Engineer: Which surface of the bacterial endoribonuclease YbeY does this nanobody cover?

The target sequence is: MVSTPVLRKKTEQILNALGCNHHEISIVIMDDLQIKELNHSFRGIDRPTNVLSFPMQEGEFSDITPGLLGDVVISAQTAAREAQEAGITLDERMSQLLIHGILHLVGFDHETSKADADDMETKSCELLRLVEPNPDLAAF

The starting nanobody is: EVQLVESGGGLVQAGESLRLSCAASGSGYPIIAMGWYRQPPGKQREGVAAINLLGTTQYAESVKGRFAISKANAKNTVYLQMNSLRPEDTAVYYCKVANREGNYWGQGTQVTVSS

The predicted pose of the binder on its target:
């Protein structure tokens, strides 16, 4: 079971650390079937994924609400499986995915170059230490 | 190719309501987002409201609380319910939709609000 108030608090901490404390973000928790449909509609990929980001700062409707960064969508089912496989708690895995999704919303990318991937990983580790006490957690 | 059919514009008195609709057809890919822009007389086009495939809505500050955007997924149709209309809402209203290949604009419909 995923706690929405806990995710809200962690999200506020992450946004403050990114200098985005005047911005808003939407967090949506779904199952694998629901996120599979979104992944197909948005990316053309017909399978579930752990997290999707829908940026509003860059894109088709960015000029309506300048303070809205976008949406982060997480599959609770995939997160739970990944947490179990990694030997970490569901809350820890949710924090990893939340950070990953938020970094995509603010413009980080891990699929274009090694340098971009290293930058995102470094920032992910930094942010993870703000919201999780476990020093052994790796980024995404 | 994506085709947009807009309806619902017209002339109304201040305080009244109008409902705009826009039906999208011909998209080879699912519609990701839909919304409304407007161009007041002598001004640049400005965003009014949008809704994405998650149902997340956005509103310009000037219309928040008075306008409501909604969609009917089965019909690929977006609606703008415009309540408590004011003379400054007078504009040509444009439907805009997006899929993963691009953005598509409607022809525009005139809304005129008299005092």
């Amino acid at each position: 079971m995923v706690s929405t108030p806990v995710l809200r608090k962690k999200t506020e901490q992450i946004l403050n650390a990114l200098g985005c404390n005047h911005h808003e973000i939407s967090i949506v928790i779904m199952d694998d079937l629901q996120i599979k449909e979104l992944n197909h509609s948005f990316r053309g990929i017909d399978r579930p994924t752990n997290v999707l980001s829908f940026p509003m700062q860059e894109g088709e409707f960015s000029d309506i609400t300048p303070g809205l960064l976008g949406d982060v969508v997480i599959s609770a089912q995939t997160a739970a499986r990944e947490a179990q496989e990694a030997g970490i708690t569901l809350d820890e895995r949710m924090s990893q995915l939340l950070i990953h999704g938020i970094l995509h919303l603010v413009g980080f990318d891990h699929e274009t170059s090694k340098a971009d991937a290293d930058d995102m990983e470094t920032k992910s580790c930094e942010l993870l230490r703000l919201v999780e006490p476990n020093p052994d957690l790796a980024a995404f | 190719e994506v085709q947009l059919v807009e309806s619902g514009g017209g002339l109304v008195q201040a305080g009244e309501s109008l409902r705009l609709s826009c039906a999208a057809s011909g998209s080879g890919y699912p519609i990701i987002a839909m919304g409304w822009y407007r161009q007041p007389p002598g001004k640049q086009r400005e965003g009014v409201a949008a809704i994405n495939l998650l149902g997340t809505t956005q509103y310009a500050e000037s219309v928040k609380g008075r306008f409501a955007i909604s969609k009917a997924n089965a019909k690929n149709t977006v609606y703008l319910q415009m309540n408590s209309l004011r003379p400054e809402d007078t504009a040509v209203y444009y439907c805009k939709v997006a899929n993963r290949e691009g953005n598509y604009w409607g022809q525009g419909t005139q809304v005129t609000v008299s005092s």

Analyst: It covers a helix carrying target Leu38 and Phe42, strands carrying Phe54 and Asp71, and a loop carrying Glu60 and Phe61. Numbering is sequential along each chain, without an antibody scheme. All structures and outcomes here are predictions, untested by experiment.

Engineer: Claim: the nanobody variant with p.Ala50Leu, p.Leu54Met, p.Lys96Pro and p.Arg100Lys binds better than the start. Agree?

Analyst: Disagree; it is predicted to bind worse. No reliable pose emerges. Proline cannot reproduce binder Lys96's hydrogen bond to the target Glu60 backbone, and leucine may crowd target Phe61, but neither is tested alone.

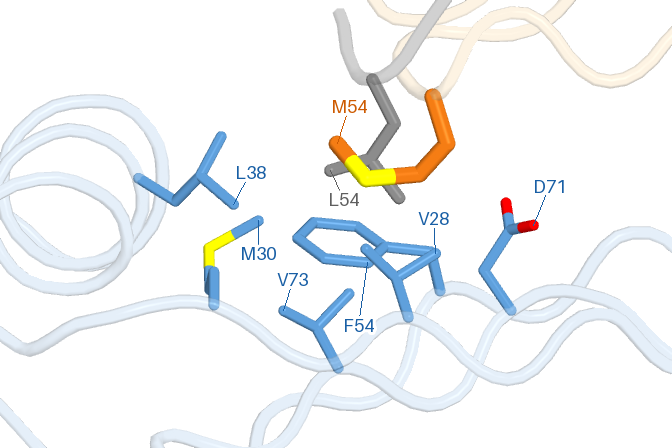
Binder p.Leu54Met near target Leu38, Phe54 and Val73, with the old side chain gray, the new orange and target residues blue. The close-ups each come from a single predicted structure, whose polar contacts are dashed; the text goes by what most predictions agree on, which may be fewer bonds.

Engineer: Are p.Gly35Phe, p.Ala98Glu, p.Arg100Phe and p.Asn103Arg together an upgrade or a downgrade?

Analyst: A predicted downgrade, with no dependable pose. Binder Ala98 rests against target Glu60, so glutamate there may bring like charges together.

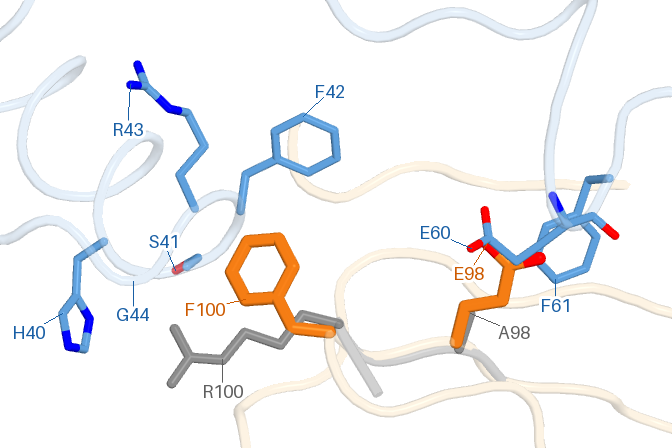
Binder p.Arg100Phe and p.Ala98Glu, overlaid on the earlier pose, near target Phe42, Arg43 and Glu60.

Engineer: Claim: p.Leu54Val with p.Gln58Met leaves binding about equal. True or false?

Analyst: False; predicted binding improves, making this the working design. In CDR2, valine trades target Leu38 for Val28 while keeping Phe54, Asp71 and Val73. Methionine keeps target Met56, Thr65 and Leu68 but loses Ile64. Both suit largely greasy surroundings, though their contributions can't be separated.

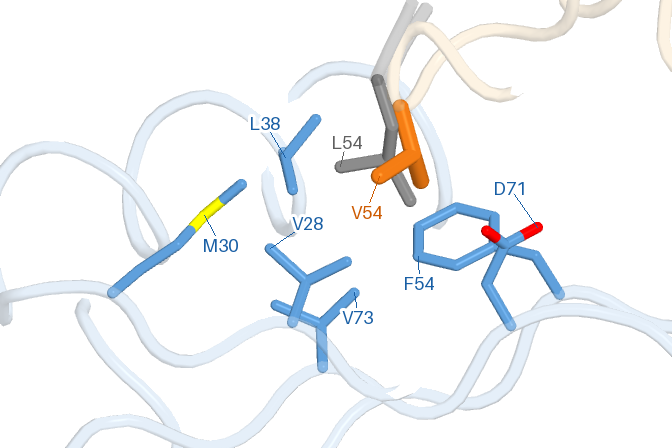
Binder p.Leu54Val among target Val28, Leu38, Phe54 and Val73.

Engineer: Should I prioritize p.Thr56Asn with p.Lys96Arg?

Analyst: No; predicted binding falls. Asparagine keeps threonine's hydrogen bond to target Asp71, and arginine gains a salt bridge and backbone hydrogen bond with target Glu60. These contacts don't explain the decline.

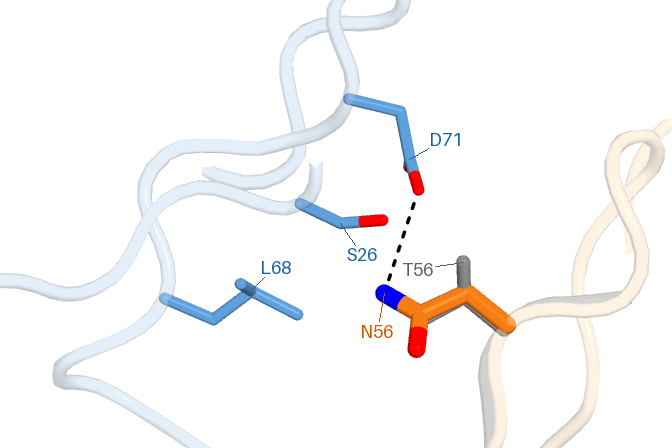
Binder p.Thr56Asn near target Ser26, Leu68 and Asp71.

Engineer: Claim: p.Pro30Asn, p.Met34Val, p.Val54His and p.Met58His together beat the working design. Agree?

Analyst: Disagree; modelled binding is far worse, and the pose is uncertain. Polar histidines may fit poorly where valine met the target's strands and methionine met its Met56 and Leu68.

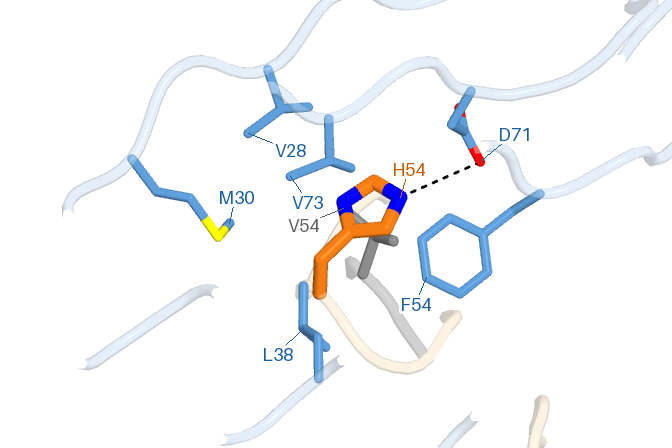
Binder p.Val54His near target Val28, Phe54 and Val73.

Engineer: Upgrade or downgrade: p.Pro30Ala, p.Gly35Ser, p.Leu53Asn and p.Val54Pro?

Analyst: A large predicted downgrade, without a trustworthy pose. Binder Leu53 and Val54 both lay against target Phe54. Proline might distort that stretch of CDR2, but any of the swaps could contribute.

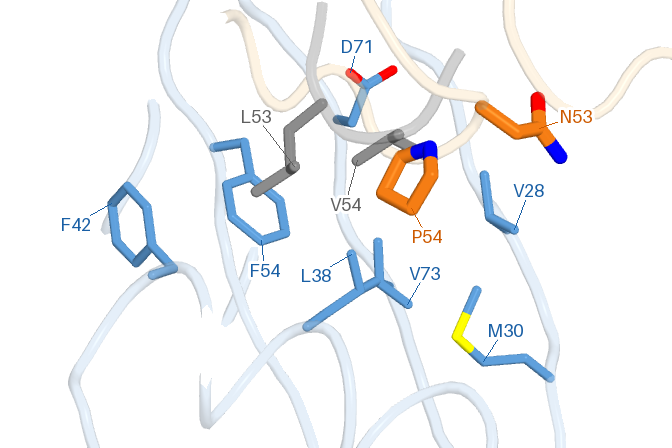
Binder p.Val54Pro and p.Leu53Asn near target Val28, Leu38 and Phe54.

Engineer: Claim: the variant with p.Ala33Gly and p.Tyr59Leu binds about as well as the working design. True or false?

Analyst: True, by prediction, and the working design stays. Glycine gives up most of alanine's contact with target Phe61, while either residue at binder position 59 only grazes target Ile64 and Thr65. Neither original side chain appears essential.

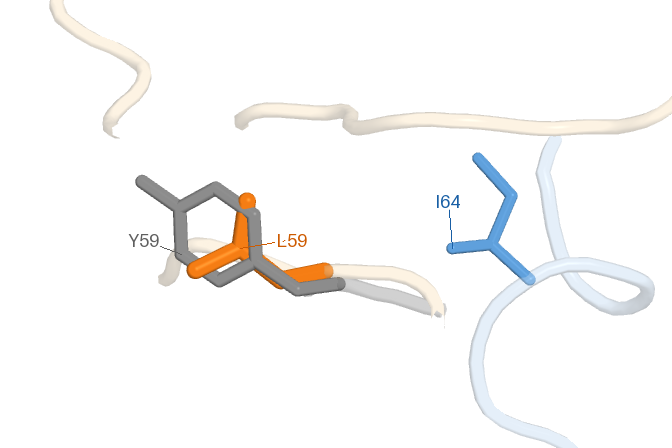
Binder p.Tyr59Leu beside target Ile64.

Engineer: Is p.Ile32Met with p.Asn52Ile worth prioritizing?

Analyst: No; computed binding drops. Methionine, like the isoleucine before it, just brushes target Phe42. Binder position 52 exchanges its hydrogen bond to target Asp71 for nonpolar contact, probably a poor trade beside a carboxylate.

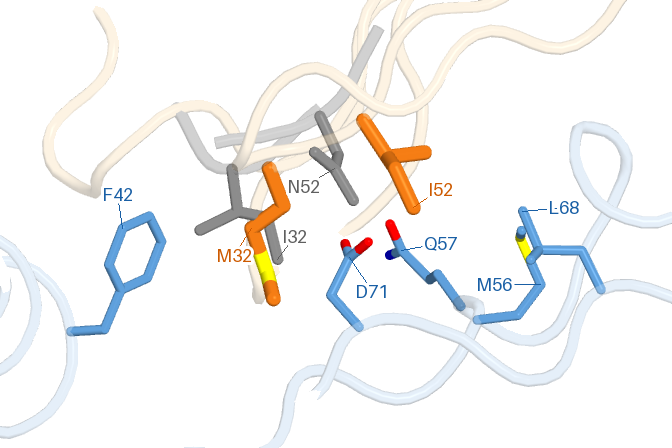
Binder p.Asn52Ile and p.Ile32Met near target Asp71 and Phe42.

Engineer: Claim: p.Gly35Pro, p.Ala50Ser, p.Leu53Phe and p.Val54Asp give a better binder. Agree?

Analyst: Disagree; it is predicted to be far worse, with no credible pose. One plausible cause is aspartate replacing valine among greasy target residues and next to the negatively charged target Asp71.

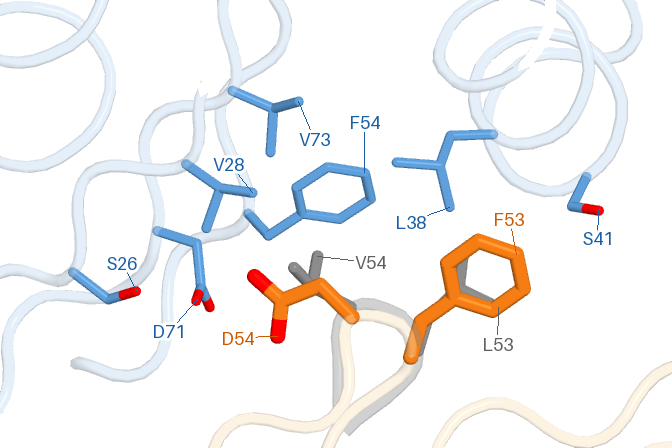
Binder p.Leu53Phe and p.Val54Asp, overlaid on the earlier pose, near target Leu38, Phe54 and Asp71.

Engineer: Is p.Ala50Asp with p.Leu53Ile an upgrade or a downgrade?

Analyst: A steep downgrade in the model, which finds no convincing pose. Binder Ala50 sat against target Phe61, where burying a charge is probably costly. Isoleucine's branching could also disturb leucine's fit against target Leu38 and Phe54.

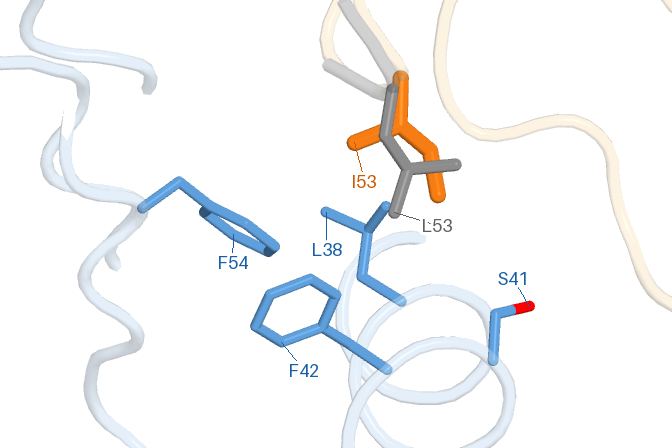
Binder p.Leu53Ile near target Leu38, Ser41 and Phe54.

Engineer: Claim: p.Ile32Leu with p.Leu53Phe makes little difference. True or false?

Analyst: False; it is expected to bind better and becomes the working design. In CDR1, Leu32 settles against target Phe42, which isoleucine only skimmed. Binder Phe53 keeps target Leu38 and Phe54 and trades Ser41 for Phe42, and binder Pro30 reaches that ring too. Covering it may drive the gain. Phenylalanine's earlier setback therefore probably came from its companion swaps.

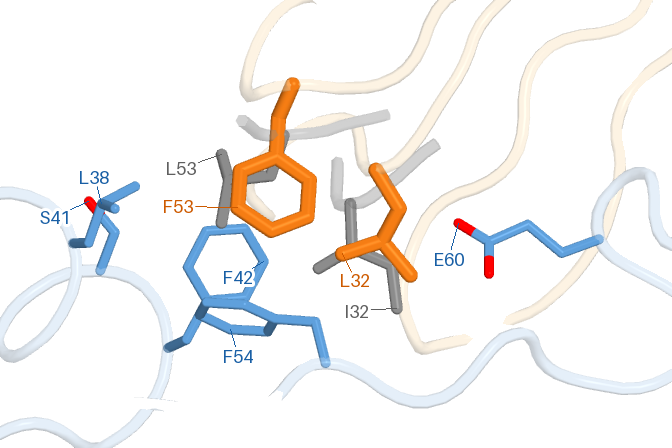
Binder p.Leu53Phe and p.Ile32Leu near target Leu38, Phe42 and Phe54.

Engineer: Should I prioritize p.Leu32Phe, p.Gly35Phe, p.Thr56Ala and p.Met58Thr together?

Analyst: No; predicted binding falls sharply, and the pose is unresolved. Alanine cannot make binder Thr56's hydrogen bonds to target Ser26 and Asp71, and a ring at binder position 35 may lack room near target Phe61.

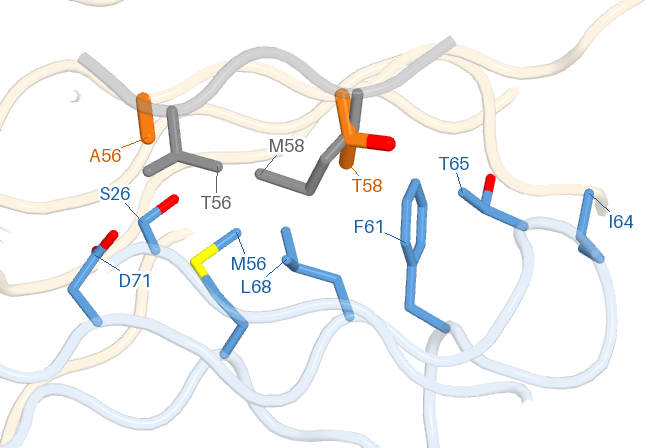
Binder p.Met58Thr and p.Thr56Ala near target Ser26, Leu68 and Asp71.

Engineer: Claim: p.Leu32Thr with p.Met58Gln improves on the working design. Agree?

Analyst: Disagree; predicted binding is far worse. Threonine still touches target Phe42, and glutamine retains target Met56, Thr65 and Leu68. Both are more polar yet gain no hydrogen bond, which may matter, but the contacts don't explain so large a drop.

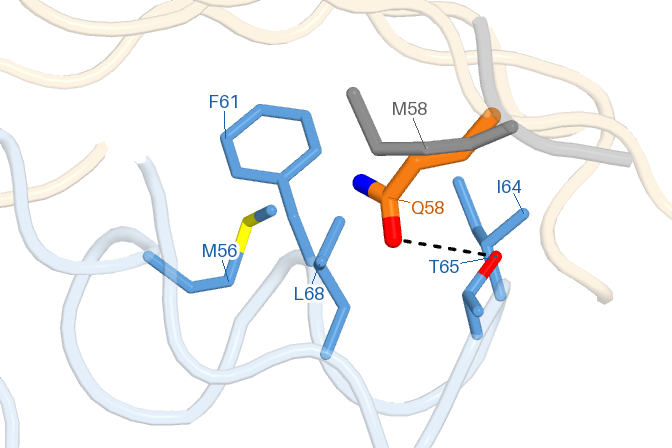
Binder p.Met58Gln near target Met56, Thr65 and Leu68.

Engineer: Upgrade or downgrade: p.Ala33Gly, p.Phe53Asn, p.Thr57Leu and p.Met58Gln?

Analyst: A predicted upgrade, and the new working design. This time binder Gln58 hydrogen-bonds to target Thr65 and the Phe61 backbone, so its value may depend on finding partners. Binder Asn53 keeps only target Phe42, while binder Val54 regains target Phe54. Glycine loosens contact with target Phe61, and binder position 57 has no consistent contact before or after. No single swap can take the credit.

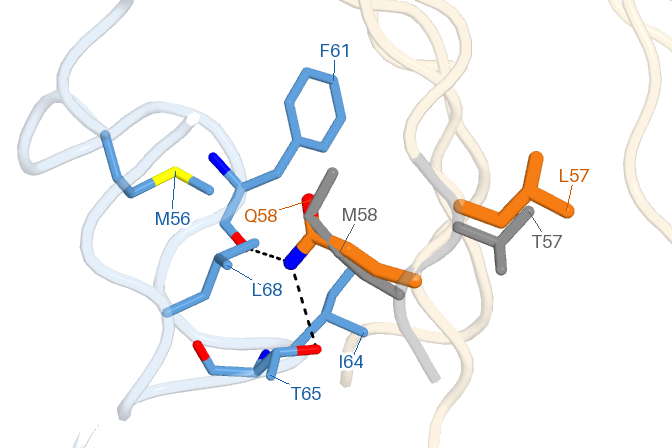
Binder p.Met58Gln and p.Thr57Leu, with target Phe61, Ile64, Thr65 and Leu68.

Engineer: Claim: p.Thr56Lys with p.Lys96Glu binds about equally. True or false?

Analyst: False; modelled binding is far worse, with no reliable pose. Binder Lys96 in CDR3 hydrogen-bonded to the backbone of target Gly59 and Glu60, where glutamate would likely be repelled. Lysine may also be too long to replace binder Thr56 against target Ser26 and Asp71.

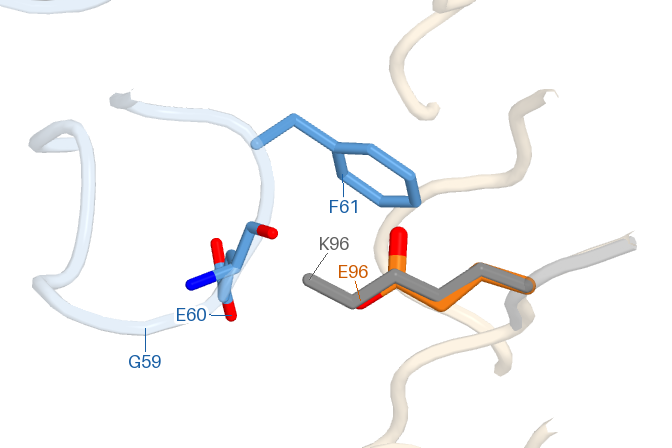
Binder p.Lys96Glu, overlaid on the earlier pose, near target Gly59, Glu60 and Phe61.

Engineer: Which design comes out best?

Analyst: The working design, carrying p.Ile32Leu, p.Ala33Gly, p.Leu53Asn, p.Leu54Val and p.Thr57Leu, with Gln58 restored. It is predicted to bind far better than the start, with moderate confidence in the interface.

Its sequence is: EVQLVESGGGLVQAGESLRLSCAASGSGYPILGMGWYRQPPGKQREGVAAINNVGTLQYAESVKGRFAISKANAKNTVYLQMNSLRPEDTAVYYCKVANREGNYWGQGTQVTVSS

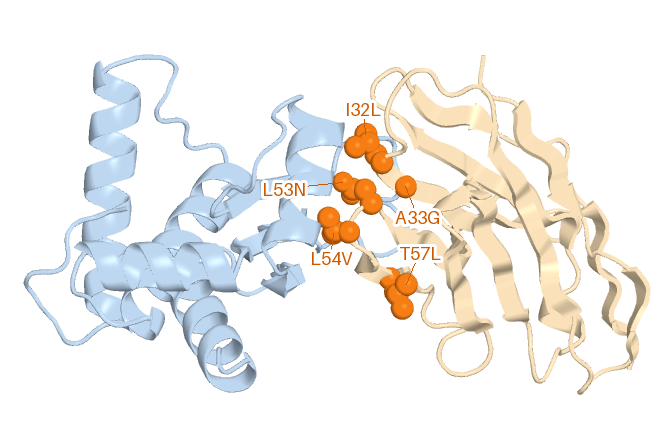
The final complex, with the target pale blue, the binder pale orange and side chains differing from the start as orange spheres.

Engineer: What does this target want from a binder?

Analyst: The predictions favor nonpolar contact on its greasy patches: binder Pro30 and Leu32 on target Phe42, compact Val54 among target Val28, Met30, Phe54 and Val73, and small Ala50 on target Phe61. Binder position 53 accommodates leucine, phenylalanine or asparagine, depending on context.

They also favor hydrogen-bond donors: binder Asn52 and Thr56 for target Asp71, and Lys96 and Gln58 for the target loop. Framework Tyr37, never varied, also grips that loop at target Glu60 and Asp63.

They suggest avoiding acids at binder positions 50, 54, 96 and 98, replacements for Gly35, and prolines at 54 or 96, though each warning rests on combined swaps.